User: The target is a SAP domain-containing protein from a Euryarchaeota archaeon, possibly just one domain: MSLASLLETHVKKDDLLKVNKGLGIQARGTKAELTKALLAVTDSSPTRTLTLFNKEVLQQICRKIGSSPTGTKEQLIKRIYSKELRPRK

The starting binder is a nanobody: QVQLVESGGGLVQPGGSLRLSCAASGSIFSNYPHGWYRQAPGKQRELVAHINSEGYTIYADSVKGRFTISRDNAKNTVYLQMNSLKPEDTAVYYCNERRFKDTYDDDSIGGVEDSWGQGTQVTVSS

This is the structural model for those sequences.
């Protein structure tokens, strides 16, 4: 799935708002609109973009996609990328 | 270090148009998001438009439909086309390149590094 779809589906609106505020963006609206704003001001790397979320949010994403929520932030990001974001084939 | 040089500012009548350019050097331009921010006297700097390396864009509500951000990777340049200019668009316009720290620590909010140009004045006379 795309990074945009992952964030819209598995990240709470309040957590998207917090990240946008830290990026200096005063976006408002739906999770889709907050995700669009976040992605417009970040690089194209899904794994680097995921570093903007704290470990607790990444653990929640892992639980929702059926991956282990244990380990370091780096391990969580790699699992999310491998399961949902890496291009097939 | 990245250097950002803005140009294209000036004095224009309401309803007029300007095209801002920002030439970047000292970085791999195509890898990073770029944007335009503005600051009017007595106000905080605000986002005008941003574009990421995939071409995904966002605009402030106050400029949607009037301003267009674009980039030319071959020229390492980001542009802001400003149409239907209003007196409230009067400000210093700053070019931005945003980078992310290559870290996996838990402090996600502190992970950005912004580079700024020196700014170009846009004045829309009433």
């Amino acid at each position: 799935m795309s990074l945009a779809s992952l964030l819209e589906t598995h990240v709470k609106k309040d957590d998207l708002l917090k990240v946008n505020k830290g990026l200096g963006i005063q976006a408002r609206g739906t999770k889709a609109e907050l995700t669009k704003a976040l992605l417009a001001v970040t690089d194209s790397s899904p794994t680097r973009t995921l570093t903007l979320f704290n470990k607790e949010v990444l653990q929640q994403i892992c639980r929702k996609i059926g991956s282990s929520p244990t380990g370091t932030k780096e391990q969580l990001i790699k699992r999310i990328y491998s399961k949902e974001l890496r291009p097939r084939k | 270090q990245v250097q950002l040089v803005e140009s294209g500012g000036g004095l224009v009548q309401p309803g007029g148009s300007l095209r801002l350019s920002c030439a970047a050097s000292g970085s791999i331009f195509s890898n990073y998001p770029h944007g335009w921010y503005r600051q009017a006297p007595g106000k905080q700097r605000e986002l005008v438009a941003h574009i990421n390396s995939e071409g995904y864009t966002i605009y402030a509500d106050s400029v949607k439909g009037r301003f267009t951000i674009s980039r030319d990777n071959a020229k390492n340049t980001v542009y802001l086309q400003m149409n239907s200019l209003k007196p409230e668009d009067t400000a210093v316009y700053y070019c931005n390149e945003r980078r992310f720290k290559d870290t996996y620590d838990d402090d996600s909010i502190g992970g950005v590094e912004d580079s700024w140009g020196q700014g170009t004045q846009v004045t829309v006379s009433s």

How does it sit?

Reply: Every structure and outcome here is computed, not measured. Numbering runs sequentially along each chain, without an antibody scheme. The binder's Pro33 in CDR1 and His50, Asn52, Tyr56 and Ile58 in CDR2 gather around target residues 37 to 43, a helix end and the following loop. In CDR3, Arg98 hydrogen-bonds to the backbone of target Leu23, Phe100 lies among target Leu23, Val41, Thr42, Arg48 and Leu52, and Asp102 forms a salt bridge with target Arg48.

User: Does Pro33→Ser/His50→Trp in the binder leave predicted affinity intact?

Reply: No, it drops sharply. Pro33 rests against target Val41, Thr42 and Asp43, and His50 against Val41, but the variant has no reliable pose. Lost proline rigidity or tryptophan's bulk could be responsible.

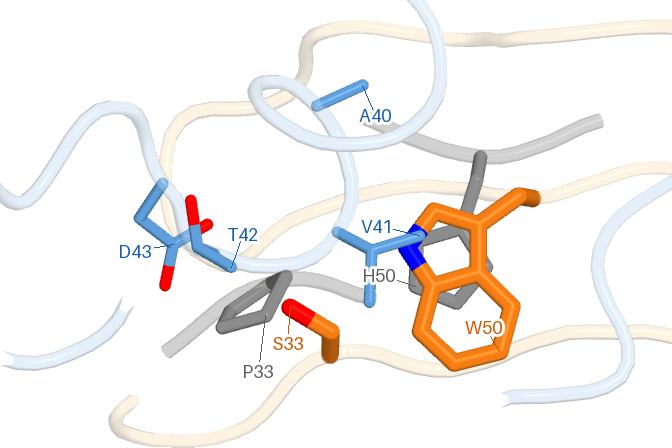
Pro33→Ser/His50→Trp by target Val41, Thr42 and Asp43, with old side chains gray, new ones orange and target residues blue. Each close-up shows one of several predicted models, with close polar atoms joined by dashes; the text goes by what most predictions agree on, which may be fewer bonds.

User: What's Tyr104→Arg/Asp106→Gln likely to do to binding?

Reply: Likely nothing. Arg104 keeps tyrosine's contacts with target Thr51 and Glu74, loses Ile77, and hydrogen-bonds to Thr47 and the Glu74 backbone. Gln106 leaves target Lys55, and the binder's Asp102 loses its salt bridge. Gains and losses may cancel, and the start remains the working design.

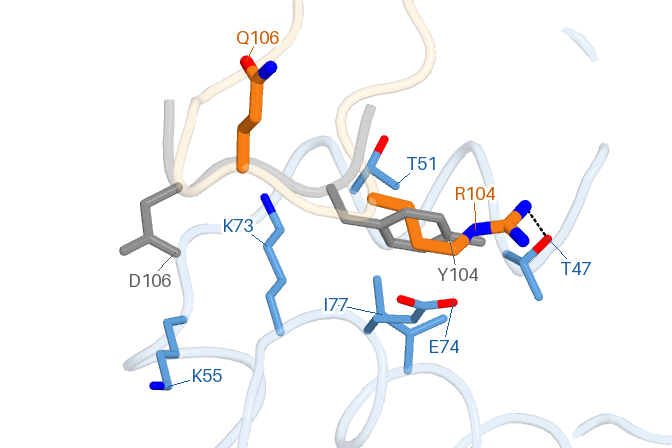
Tyr104→Arg/Asp106→Gln near target Thr47, Thr51, Lys55 and Glu74.

User: Is the interaction likely to be reinforced by Arg98→Thr?

Reply: No, likely severely undermined. Arginine reaches the backbone of target Leu23, whereas the variant cannot be placed with confidence. Threonine is probably too short to supply that hydrogen bond.

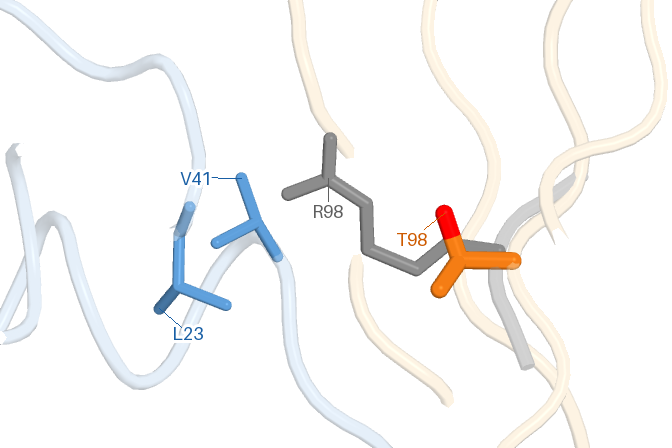
Arg98→Thr, overlaid on the earlier pose, near target Leu23 and Val41.

User: What's the predicted binding outcome of Tyr104→Lys?

Reply: No meaningful shift, so it isn't kept. Lysine gives up tyrosine's packing on target Thr51, Glu74 and Ile77 without finding a stable partner, and the binder's Asp102 salt bridge disappears. Those contacts seem to contribute little.

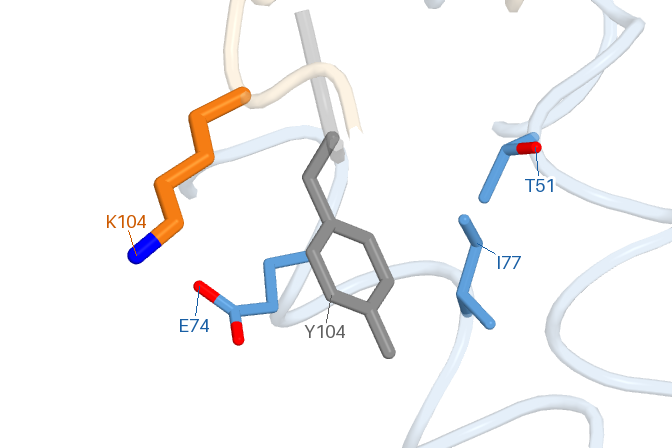
Tyr104→Lys near target Thr51, Glu74 and Ile77.

User: Does modelled affinity survive Pro33→Asn/Tyr56→His?

Reply: No, it drops. The original rings cover target Val41 to Asp43 and Leu39 to Ala40, respectively, and the variant's pose is uncertain. Both replacements are more polar and may suit this largely nonpolar patch less well.

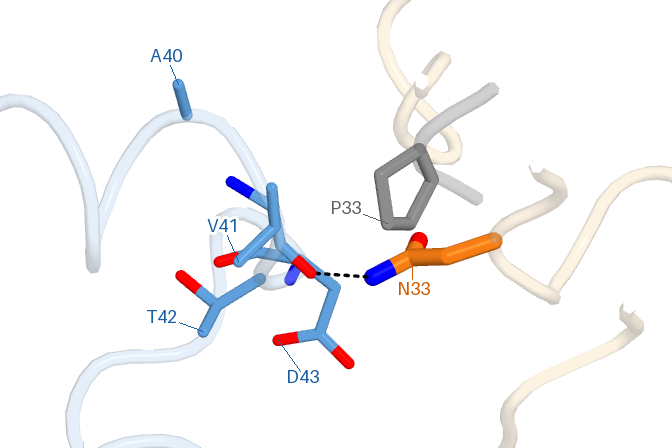
Pro33→Asn beside target Ala40 through Asp43.

User: What's Arg98→Trp/Tyr104→Lys likely to do?

Reply: Likely diminish binding greatly, with no dependable pose. Lys104 alone is tolerated, which points to Trp98. Its rigid ring probably cannot reproduce arginine's flexible reach to the backbone of target Leu23.

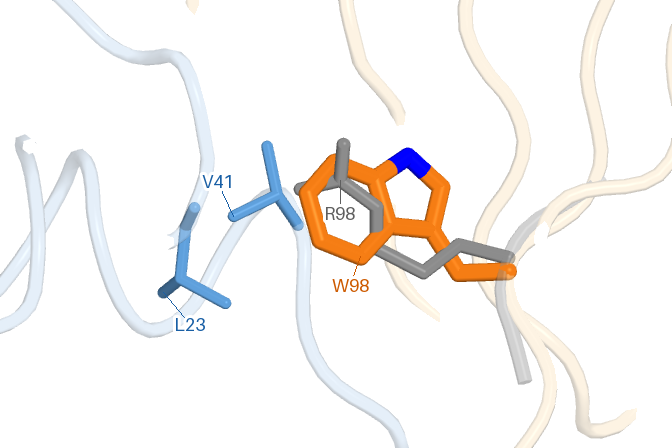
Arg98→Trp, overlaid on the earlier pose, near target Leu23 and Val41.

User: Is the interaction likely to be reinforced by Phe100→Leu?

Reply: Yes, likely reinforced, and this becomes the working design. Leucine keeps target Thr42, Arg48 and Leu52, trading Leu23 and Val41 for Asp43 and Thr49. The binder's Arg98 now meets target Val41, and its Asn52 packs against Leu39. A different hydrophobic shape may let the neighbours settle closer.

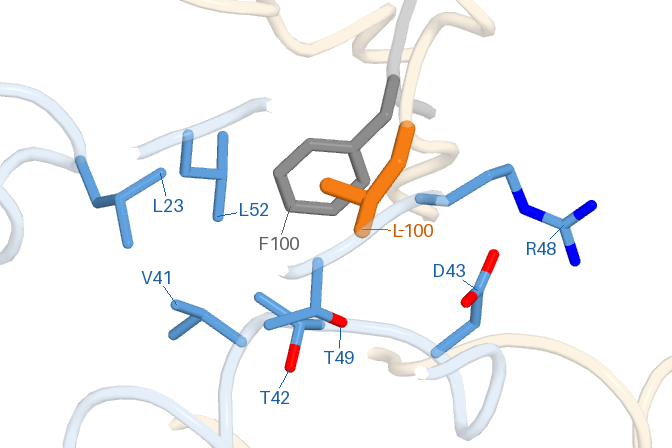
Phe100→Leu among target Leu23, Val41, Thr42, Arg48 and Leu52.

User: What's the computed outcome of Thr103→Val?

Reply: No real shift, and it isn't adopted. Both side chains only graze target Thr51, so exchanging a hydroxyl for a methyl presumably matters little.

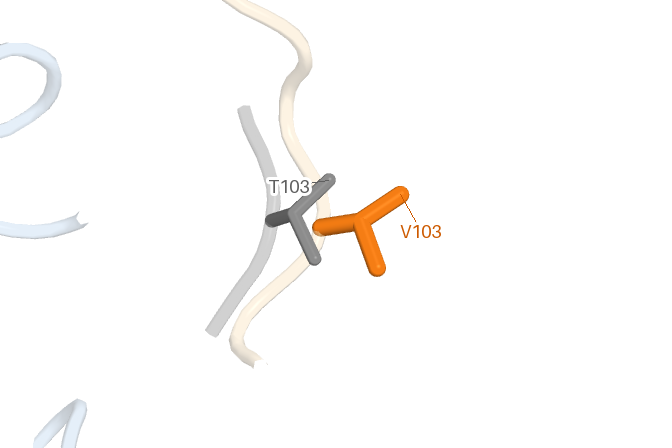
Thr103→Val, with no target residue close enough to draw.

User: Does Ile58→Val/Ser108→Pro leave predicted affinity intact?

Reply: It actually increases, and both substitutions carry forward. Valine stays on target Ala37 and Ala40 but releases Ile25. Proline loses serine's backbone hydrogen bond to target Lys73 and brushes Leu52, Phe53 and Lys73, while the binder's Asp106 lets go of target Lys55 and Lys73. These losses don't explain the gain. Proline may stiffen CDR3, but neither substitution is tested alone.

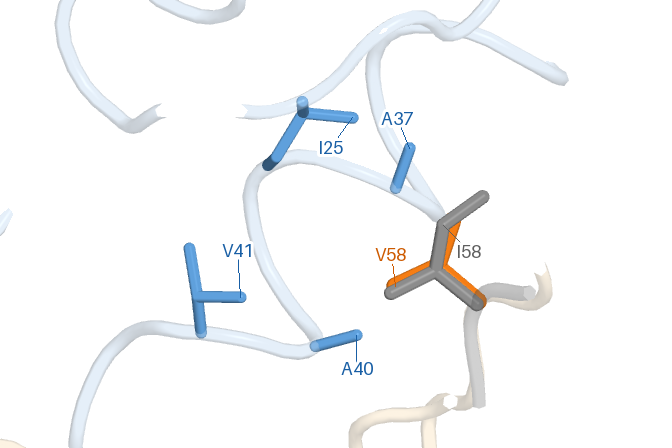
Ile58→Val near target Ile25, Ala37 and Ala40.

User: What's Pro33→Phe/Leu100→Ile likely to do to binding?

Reply: Likely weaken it badly, leaving no trustworthy pose. Pro33 and Leu100 both touch target Thr42, so a large ring at one and branching near the backbone at the other could each disturb that area.

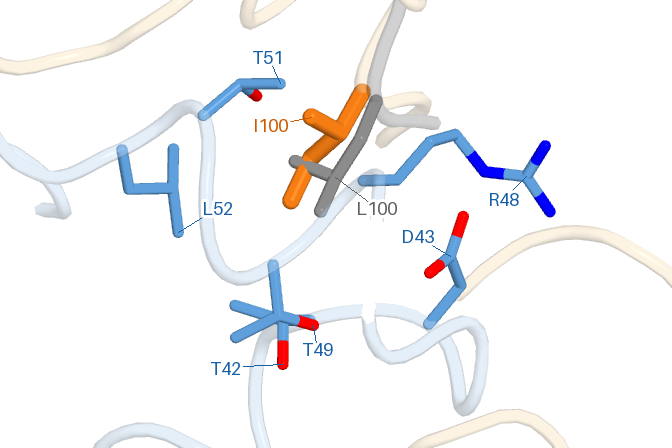
Leu100→Ile near target Thr42, Arg48 and Leu52.

User: Is Asn31→Ile/Leu100→Tyr likely to reinforce the interaction?

Reply: Yes, likely so, and the pair joins the working design. Tyrosine retains target Thr42, Arg48 and Leu52, recovers Leu23 and Val41, and hydrogen-bonds to the Val41 backbone, plausibly through the hydroxyl that phenylalanine lacks. Residue 31 only skims target Asp43 and Ser44 either way. Tyrosine is therefore the likelier contributor, though its effect isn't isolated.

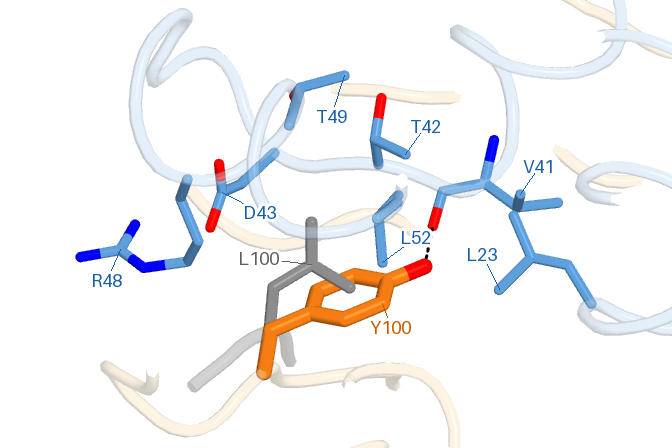
Leu100→Tyr among target Leu23, Val41, Thr42, Arg48 and Leu52.

User: What's the predicted outcome of Asn52→Asp?

Reply: A large reduction, without a credible pose. Asn52 hydrogen-bonds to the backbone of target Leu39 and Thr42, and its own backbone bonds with Ala40. Aspartate has nearly the same shape but cannot donate side-chain hydrogen bonds, and probably sets a negative charge against carbonyl oxygens.

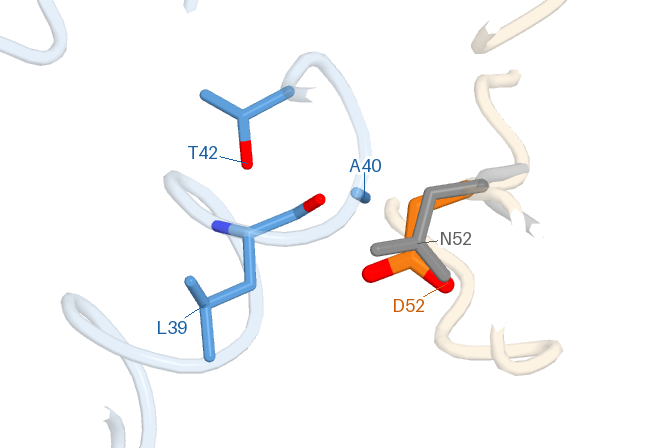
Asn52→Asp, overlaid on the earlier pose, by target Leu39, Ala40 and Thr42.

User: Does Asp102→Pro/Ile109→Phe preserve modelled affinity?

Reply: Yes, it's intact, though the working design stays as it is. Proline replaces the salt bridge to target Arg48 with packing on Arg48 and Thr51. Phenylalanine extends beyond target Gly22 to Val19, Leu23 and Leu52. The added contact either offsets the lost bridge or matters little.

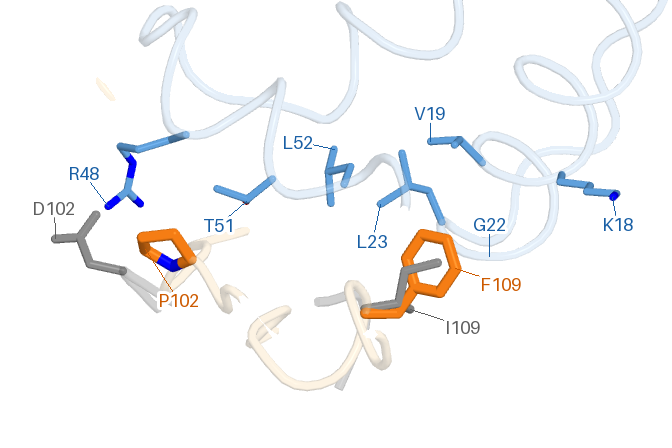
Asp102→Pro/Ile109→Phe near target Val19, Gly22, Leu23, Arg48 and Thr51.

User: What's Thr57→Lys/Tyr100→Ala likely to do?

Reply: Likely cut binding steeply. Alanine keeps only target Arg48, losing the rest of tyrosine's packing and its hydrogen bond, and the binder's Pro108 loses contact with target Leu52. Residue 57 hardly meets the target in either form, so the emptied space at 100 is the probable cause.

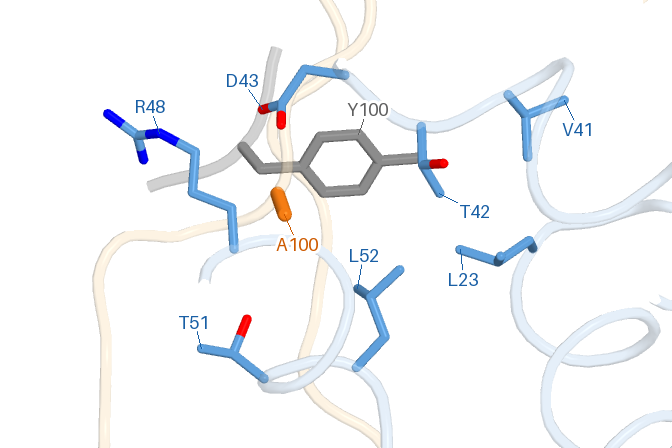
Tyr100→Ala near target Leu23, Val41, Arg48 and Leu52.

User: Is the interaction likely to be strengthened by Tyr56→Glu?

Reply: No, likely much weakened. Tyrosine lies across target Lys36, Leu39 and Ala40, whereas glutamate just grazes the latter pair. The binder's His50 also loses a hydrogen bond to the backbone of target Ala40. Despite the nearby lysine, this surface seems to prefer a broad ring to a negative charge.

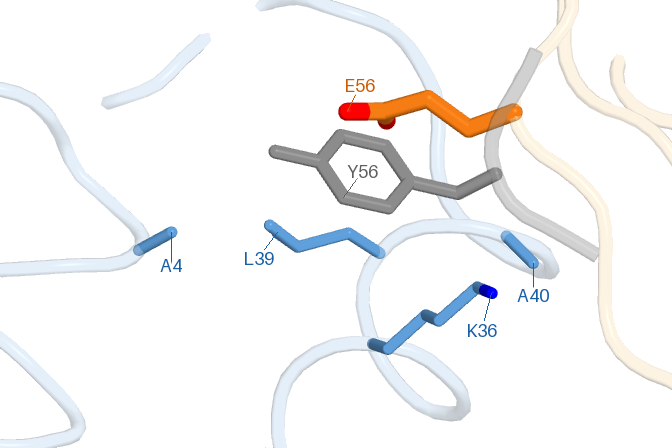
Tyr56→Glu beside target Lys36, Leu39 and Ala40.

User: What's the computed binding outcome of Val58→Trp?

Reply: A large reduction. Tryptophan keeps target Ala37 and reaches Ile25 but loses Ala40. Valine and isoleucine both cover those alanines, so the ring is probably too bulky to sit close against the helix.

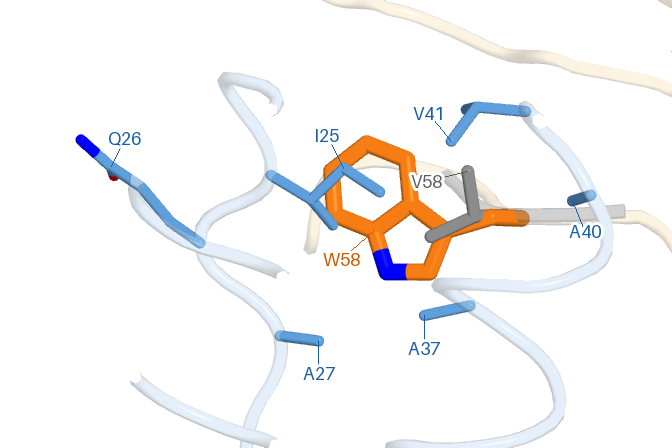
Val58→Trp near target Ile25, Ala37 and Ala40.

User: Does Asp107→Asn leave predicted affinity intact?

Reply: Yes, and with no gain it isn't retained. Neither residue makes lasting contact with the target, which probably explains why the charge makes little difference.

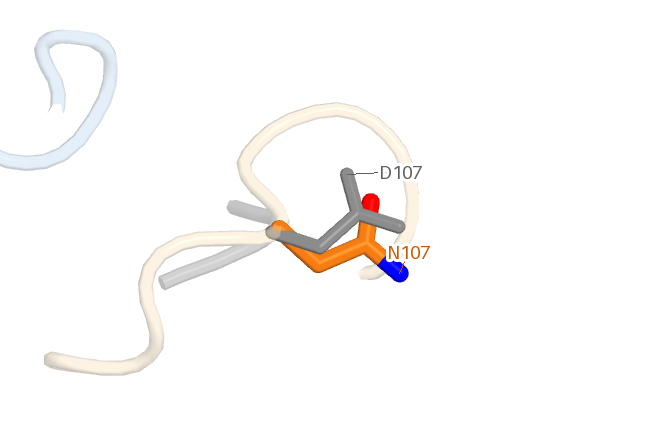
Asp107→Asn, with no target residue close enough to draw.

User: What's Tyr56→Lys/Asp105→His likely to do to binding?

Reply: Likely reduce it heavily, and no convincing pose emerges. Lysine removes the ring and could bring a positive charge near target Lys36. Asp105 bonds to target Lys73 through its backbone, which histidine could in principle retain. That makes position 56 the stronger suspect, without clearing 105.

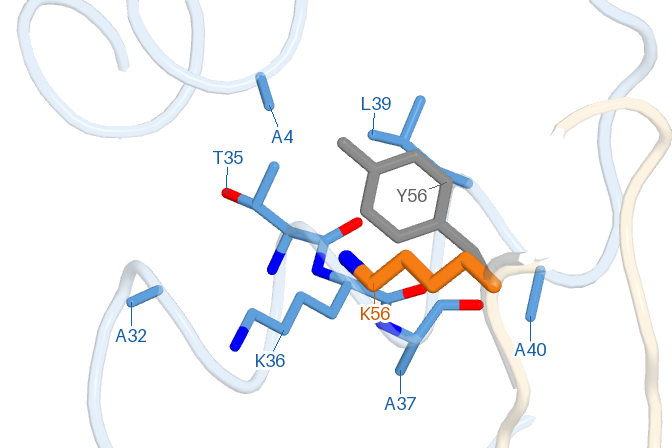
Tyr56→Lys, overlaid on the earlier pose, near target Lys36, Leu39 and Ala40.

User: Is the interaction likely to be reinforced by Pro33→Ile/Asp105→Gln?

Reply: No, likely deeply undermined. With the pose unresolved, neither the packing on target Val41 to Asp43 nor the bond to Lys73 can be confirmed. Every variant lacking Pro33 fares worse, suggesting its compact ring matters, but each also carries another substitution.

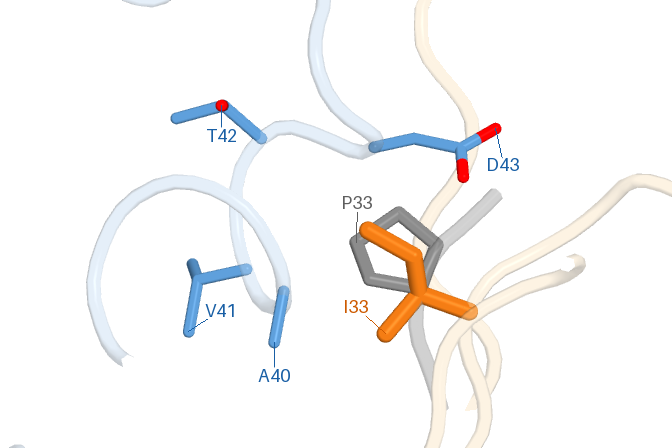
Pro33→Ile beside target Ala40 through Asp43.

User: Which design comes out best overall?

Reply: The one carrying Asn31→Ile/Ile58→Val/Phe100→Tyr/Ser108→Pro. It is predicted to bind far better than the start, with a confidently modelled interface in which Pro108 rests on target Thr51 and Leu52.

Its sequence is: QVQLVESGGGLVQPGGSLRLSCAASGSIFSIYPHGWYRQAPGKQRELVAHINSEGYTVYADSVKGRFTISRDNAKNTVYLQMNSLKPEDTAVYYCNERRYKDTYDDDPIGGVEDSWGQGTQVTVSS

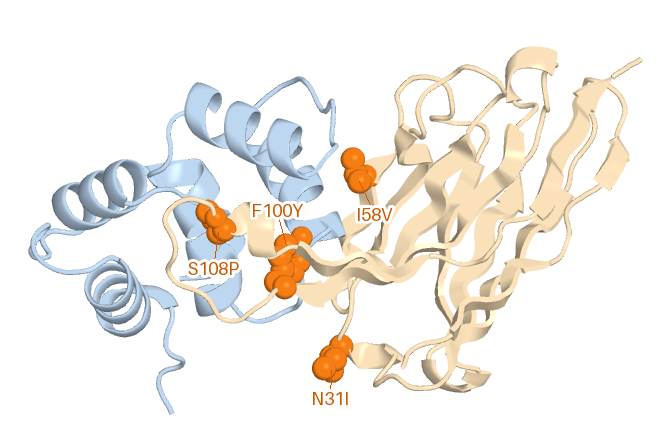
The final complex, with the target pale blue, the binder pale orange and side chains that differ from the start as orange spheres.

User: What does this target want from a binder?

Reply: The predictions favor close packing around target residues 36 to 43, combined with hydrogen bonds to the target's backbone. On the binder, that means a neutral donor, Asn52, facing target Leu39 and Thr42, and a long donor, Arg98, reaching target Leu23. Position 100 suits a substantial hydrophobic side chain, with tyrosine in the best design adding a bond to target Val41. Position 56 favors tyrosine's ring, and 58 a modest aliphatic residue over target Ala37 and Ala40. Pro33, His50 and Pro108 are worth keeping, though their evidence comes only from paired substitutions.

The predictions disfavor aspartate at 52, charge at 56, great bulk at 58, replacing Arg98 and probably shrinking 100 to alanine. Binder positions 102 to 104, 106, 107 and 109 tolerate the changes tried, but those bring no computed gain.